Client: The target is sirohydrochlorin cobaltochelatase from Betaproteobacteria: MKGIVLFGHGARNAEWVEPFHRIRAAILARVPEVPVEMGFLELMRPTFAEAVDGLVARGVTEIVVVPVFMAAGSHVKKDLPLMAAEIMERHPQLEIAIAAAVGESPQVIDAMATYILGAAG

The starting nanobody, numbered sequentially, is: EVQLVESGGGVVQPGRSLRLSCAASGFTVSSFHLHWVRQAPGKGLEWIGNIEIGGETNYNPSLKSLVTISRDDSTNTLYLQMNSLRAEDTAIYYCARSFVAYSRDPSDFSSWGKGTLVTVSS

Predicted structure:
């Protein structure tokens, strides 16, 4: 069974979670049967490990982690792979893969350009 | 059990095209990064390209005009289309999967197929 974790850095201001809720709701509106959780590096709950543990408890065996970042930095290229590897050592039937950061997706870039041109108009 | 099985290899004349298949079982192809790698006789592994979880393809610049990678999620199968084949394209072709975006180094890949031999010869 496949699940999704939306990965974010986290922030002290709780309002920063709201975009993640909106993304999660939009995904579930399209594919309501796929479990989707948010997971944060720090400062916010659930942590990445807690999000993964929650999905495993629901019977998920394949997780796609999608970094909600403008670009792949050290968190995406270094920290997240190490965290995922540690979790998989604790769950031998679980496989975690990490997608490219959303900001590097051609579809996302095109959508941002469309929005920016509209706002500048 | 995770398995990757390549097929479609064989002897082909120079200038012709060939499509290789990689049938996956034990995992969902759309949930991982999938790679094609080849090894010519007496040479090291050469990364050909990949298809990322989100569907974006990336290619070795030296092979970019020769190859196309695609994925069929309904049959859980990865493909490599090769065009204008040359004698130097003679190699064992492997598919492999990886867990992390941006890796192009075969030493980082996990599950590998056994390979399929392509011989480009008159």

Consultant: All structures and binding changes here are computed predictions, not lab measurements.

Client: Is it correct to say that the mutant with V100I and A101P outperforms the starting design?

Consultant: Incorrect; it is predicted to underperform, so the start remains the running best. In the binder's CDR3, I100 touches target P81 as valine does. Proline, lacking an amide hydrogen, gives up alanine's backbone hydrogen bond with target I98 and rests against target I98 and A99 instead of A100. Binder F99 also reaches target P81. Neither replacement can be blamed alone.

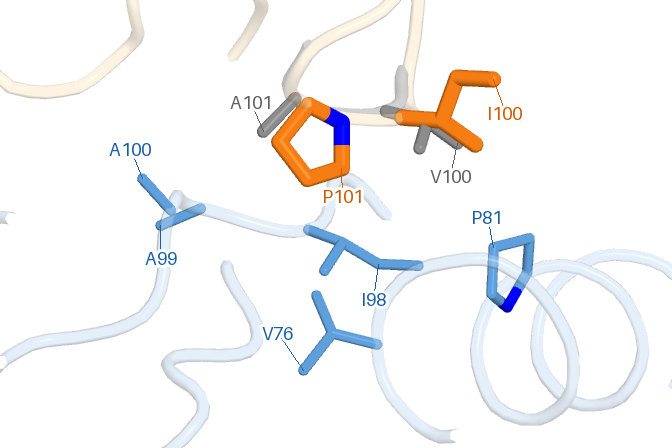
Binder V100I and A101P, old side chains gray and new ones orange, with target residues including P81, I98 and A99 in blue. Only one of the repeated predictions is pictured each time, with dashes for its possible hydrogen bonds; a bond that most other predictions lack is treated as absent in the text.

Client: Real talk, is F99P bad news for binding?

Consultant: Yes, predicted binding suffers badly. F99 in CDR3 lies against target M88 and shares a backbone hydrogen bond with target I98. The mutant has no reliable pose, but proline plausibly disrupts both the packing and the backbone pairing.

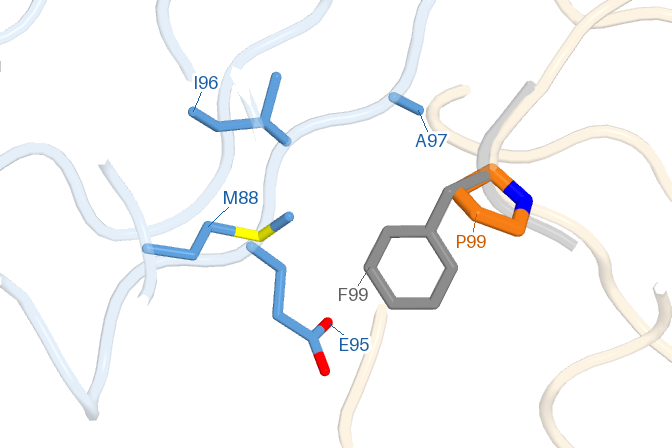
Binder F99P with target M88, E95, I96 and A97.

Client: Does binding survive Y102F intact?

Consultant: No, it is predicted to weaken sharply. Y102 in CDR3 nestles among target A72, K77, A100 and E104, hydrogen bonding to E104 and the backbone of target A101. The mutant cannot be placed confidently. Since phenylalanine lacks only the hydroxyl, that group's bonds probably matter greatly.

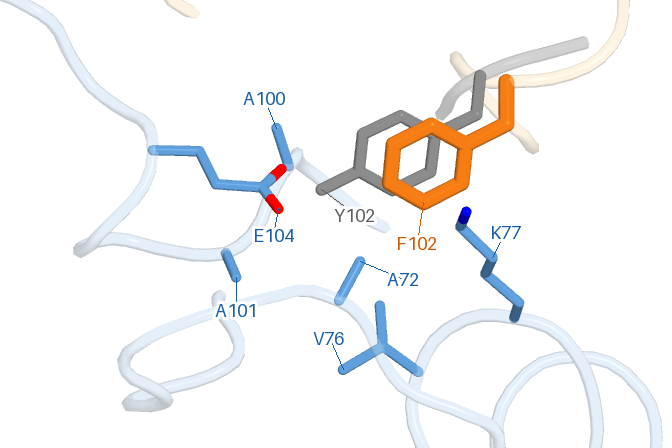
Binder Y102F, laid onto the earlier pose, with target K77, A101 and E104.

Client: Does the mutant with S30D and A101P outperform the running best?

Consultant: No, it is predicted to fall far short. S30 in CDR1 only grazes target K2, while binder A101 pairs with the backbone of target I98. With no dependable pose, the effects of the new charge and the proline cannot be separated.

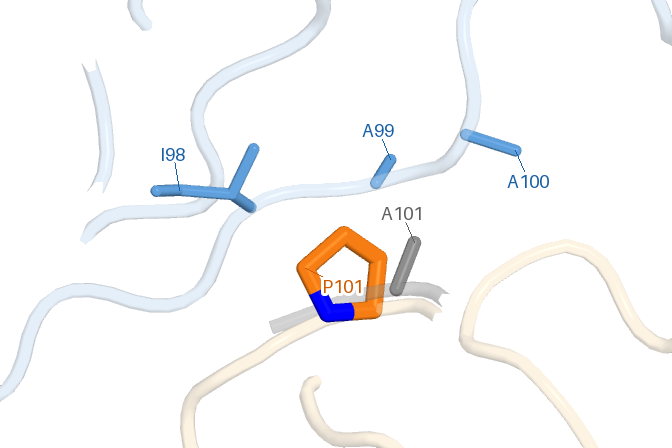
Binder A101P, laid onto the earlier pose, with target I98, A99 and A100.

Client: Are S31N and E56N together bad news?

Consultant: No, good news: predicted binding rises, and this becomes the running best. In CDR1, N31 keeps serine's hydrogen bonds to target K2 and E62 and adds packing against K2 and V64. In CDR2, N56 touches target P106 as glutamate does, without the charge. The snugger fit at 31 may help, but neither replacement is tried alone.

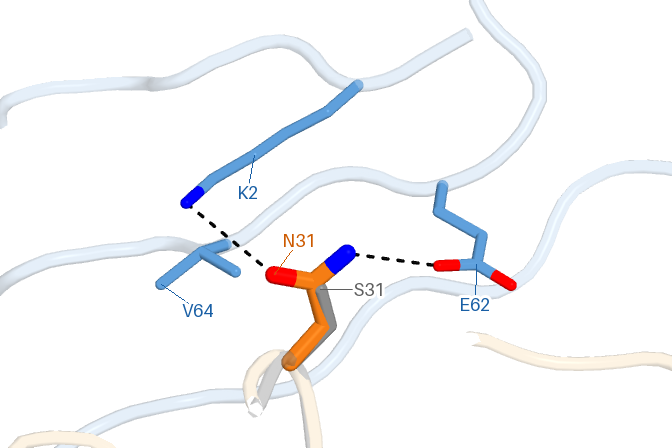
Binder S31N with target K2, E62 and V64.

Client: Does binding survive N31G with I53D?

Consultant: No, modelled binding drops steeply, with no trustworthy pose. Glycine removes the side chain that meets target K2, E62 and V64. I53 in CDR2 covers target V64, A97 and A99, a nonpolar patch likely to suit aspartate poorly. Either replacement could be responsible.

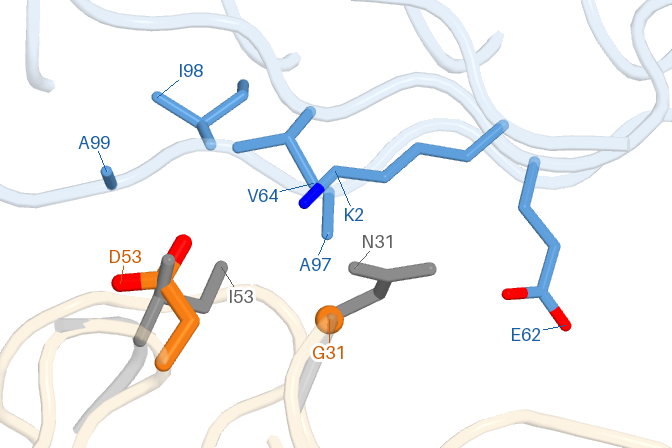
Binder N31G and I53D, laid onto the earlier pose, with target K2, E62, V64, A97 and A99.

Client: Is it correct that Y102D outperforms the running best?

Consultant: Incorrect; it is predicted to do far worse, and its placement is uncertain. Aspartate is probably too short to fill tyrosine's site, and it would bring a negative charge near target E104.

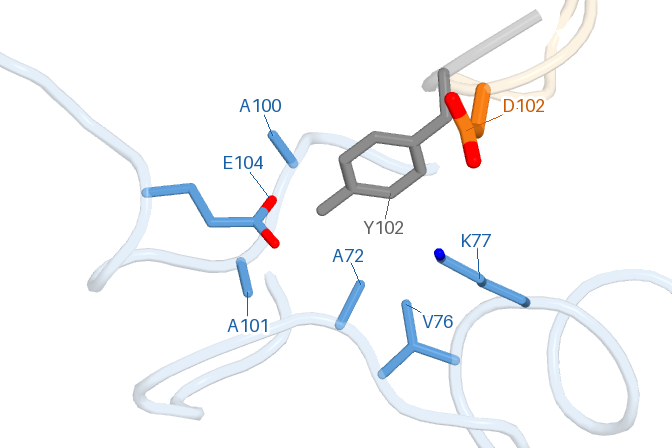
Binder Y102D with target A72, K77 and E104.

Client: Is the binder replacement P106D bad news?

Consultant: Yes, expected binding suffers heavily. This CDR3 proline has no steady contact with the target, and the mutant has no reliable pose, so contacts don't explain the loss. Proline's rigidity may hold the loop in shape.

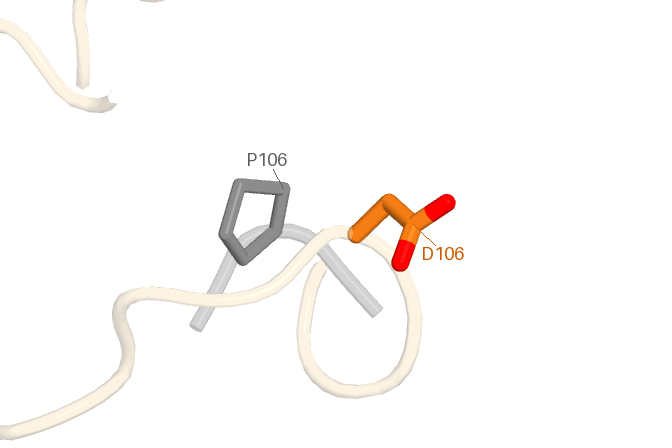
Binder P106D, laid onto the earlier pose, with no target residue close enough to draw.

Client: Does binding survive F27R intact?

Consultant: No, it weakens greatly in the prediction. F27 in CDR1 only brushes target E62 and E95, whereas arginine forms salt bridges with both, and binder Y102 gains contact with target V76. However, binder T28 loses its hydrogen bonds to target E62, and binder N31 loses touch with target V64. The new charge pairs seem not to repay the disturbance to CDR1.

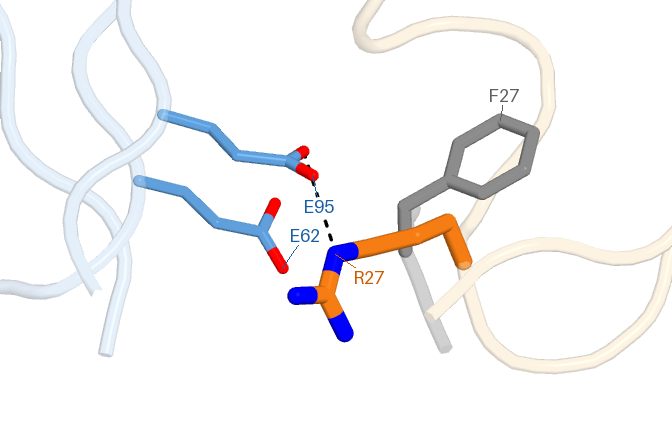
Binder F27R with target E62 and E95.

Client: Does the mutant with R97N and Y102V outperform the running best?

Consultant: No, it is predicted to underperform by a wide margin, with no convincing pose. In CDR3, neutral asparagine cannot keep R97's salt bridge to target E95, and valine has neither tyrosine's ring nor its hydroxyl. Both losses may contribute.

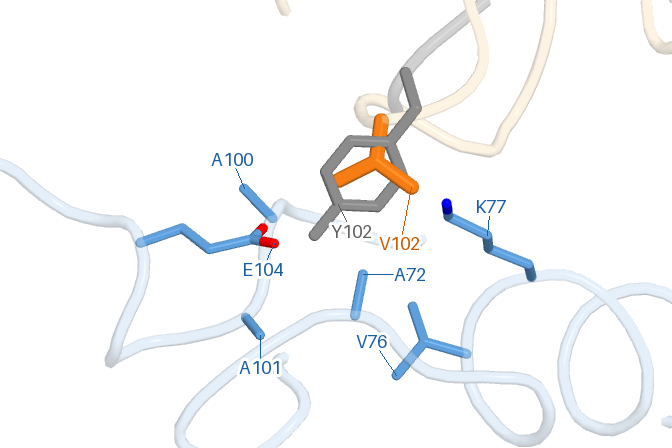
Binder Y102V with target A72, K77 and E104.

Client: Real talk, is V100I on its own bad news?

Consultant: No, good news: computed binding rises, and I100 joins N31 and N56 in the running best. Both side chains lean on target P81, so no new partner explains the gain. The extra carbon may simply fit that nonpolar ring more closely.

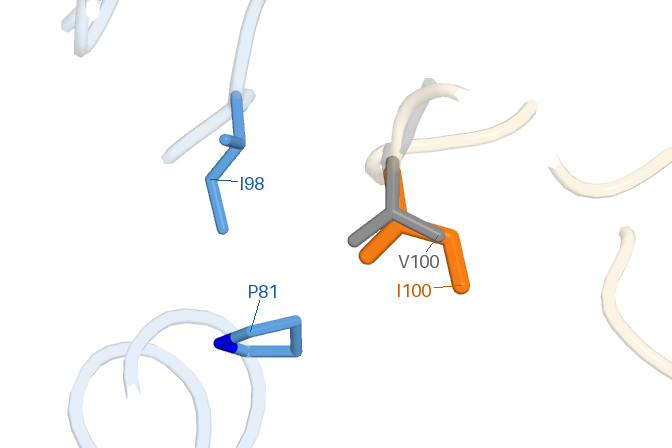
Binder V100I with target P81 and I98.

Client: Does binding survive T28N with R97N?

Consultant: No, it is expected to weaken severely, and the pose is unresolved. T28 in CDR1 hydrogen bonds to target E62 through both backbone and side chain, while binder R97 pairs with target E95. Disturbing the hold on both acidic residues is a likely cause, though each replacement's share is unknown.

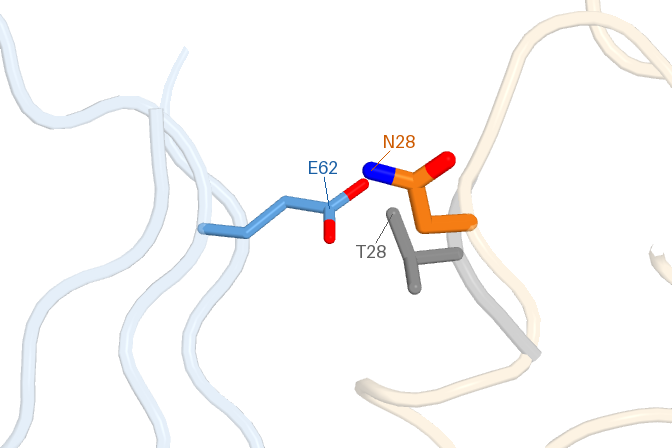
Binder T28N, laid onto the earlier pose, with target E62.

Client: Is it correct that Y102L outperforms the running best?

Consultant: Incorrect; predicted binding is far weaker, with no dependable placement. Leucine offers nonpolar bulk but cannot reproduce tyrosine's hydrogen bonds to target A101 and E104. Together with phenylalanine, aspartate and valine, it suggests this site needs a hydroxyl held out on a ring.

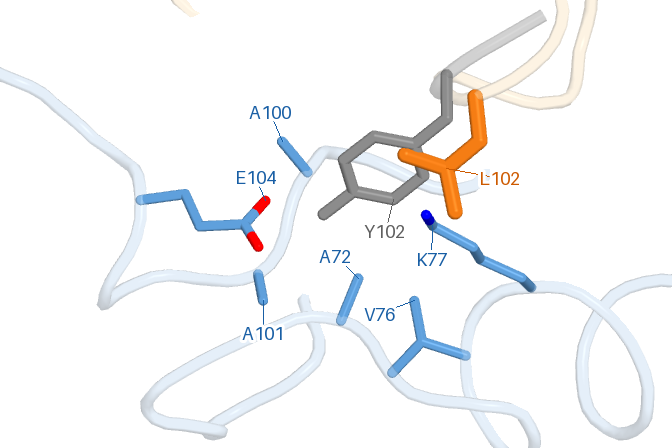
Binder Y102L, laid onto the earlier pose, with target K77, A101 and E104.

Client: Is binder A101P by itself bad news?

Consultant: No, good news: predicted binding rises, making this the running best. Proline trades the backbone hydrogen bond with target I98 and contact with target A100 for packing against I98 and A99, and it may stiffen CDR3. Yet the same I100 and P101 pair fares worse in the starting design, which lacks N31 and N56. The benefit apparently depends on the surrounding sequence, in a way the contacts don't explain.

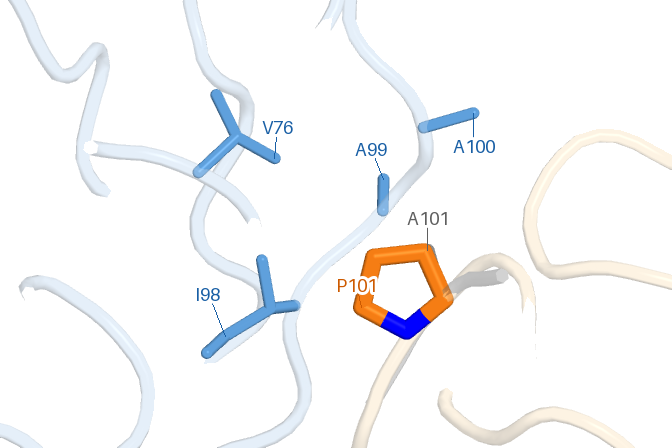
Binder A101P with target V76, I98, A99 and A100.

Client: Does binding survive F99V intact?

Consultant: No, it is predicted to weaken, so the running best stands. Valine keeps the backbone hydrogen bond with target I98, but touches target A97 in place of M88 and E95. The loss is milder than with proline, suggesting that backbone pairing and the large ring both contribute.

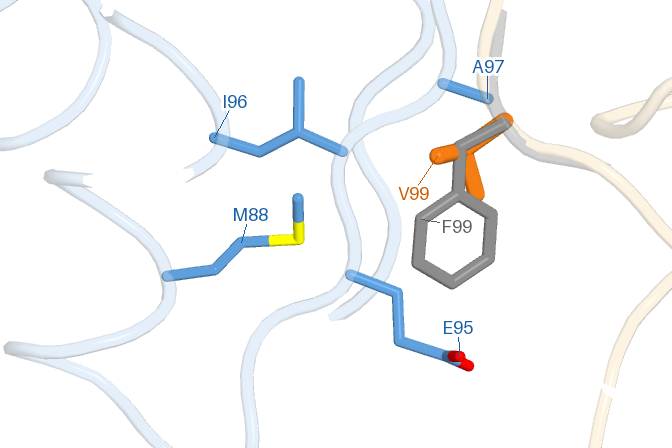
Binder F99V with target M88, E95, I96 and A97.

Client: Which design comes out best overall?

Consultant: The one carrying S31N, E56N, V100I and A101P, which has a confidently modelled interface and is predicted to bind far better than the start: EVQLVESGGGVVQPGRSLRLSCAASGFTVSNFHLHWVRQAPGKGLEWIGNIEIGGNTNYNPSLKSLVTISRDDSTNTLYLQMNSLRAEDTAIYYCARSFIPYSRDPSDFSSWGKGTLVTVSS

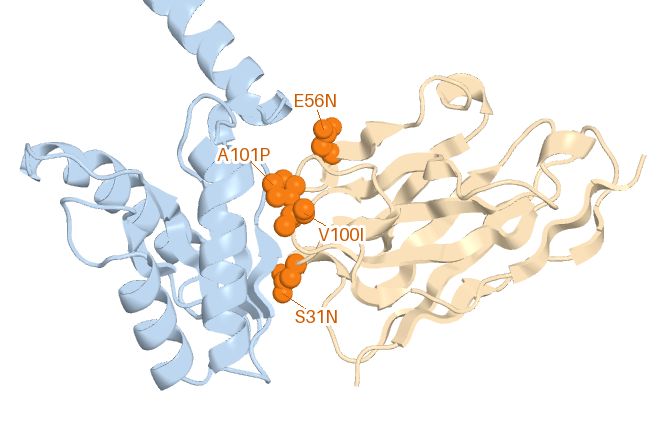
The whole final complex, target pale blue and binder pale orange, with side chains that differ from the start as orange spheres.

Client: What does this target want from a binder?

Consultant: The predictions favor a CDR3 that pairs with the target strand at I98. That loop does best with phenylalanine at 99 against target M88, isoleucine at 100 against target P81, and tyrosine at 102 bonding to target A101 and E104. Proline suits binder position 101 when N31, N56 and I100 are present.

Around that core, the favored design has binder R97 paired with target E95, small polar side chains at 28 and 31 bonding to target E62, and nonpolar I53 over target V64, A97 and A99, although these binder positions are only changed in combinations.

The predictions argue against replacing binder Y102, shrinking F99, or putting arginine at 27 or aspartate at 106. Added salt bridges appear to be a poor trade when they cost existing hydrogen bonds.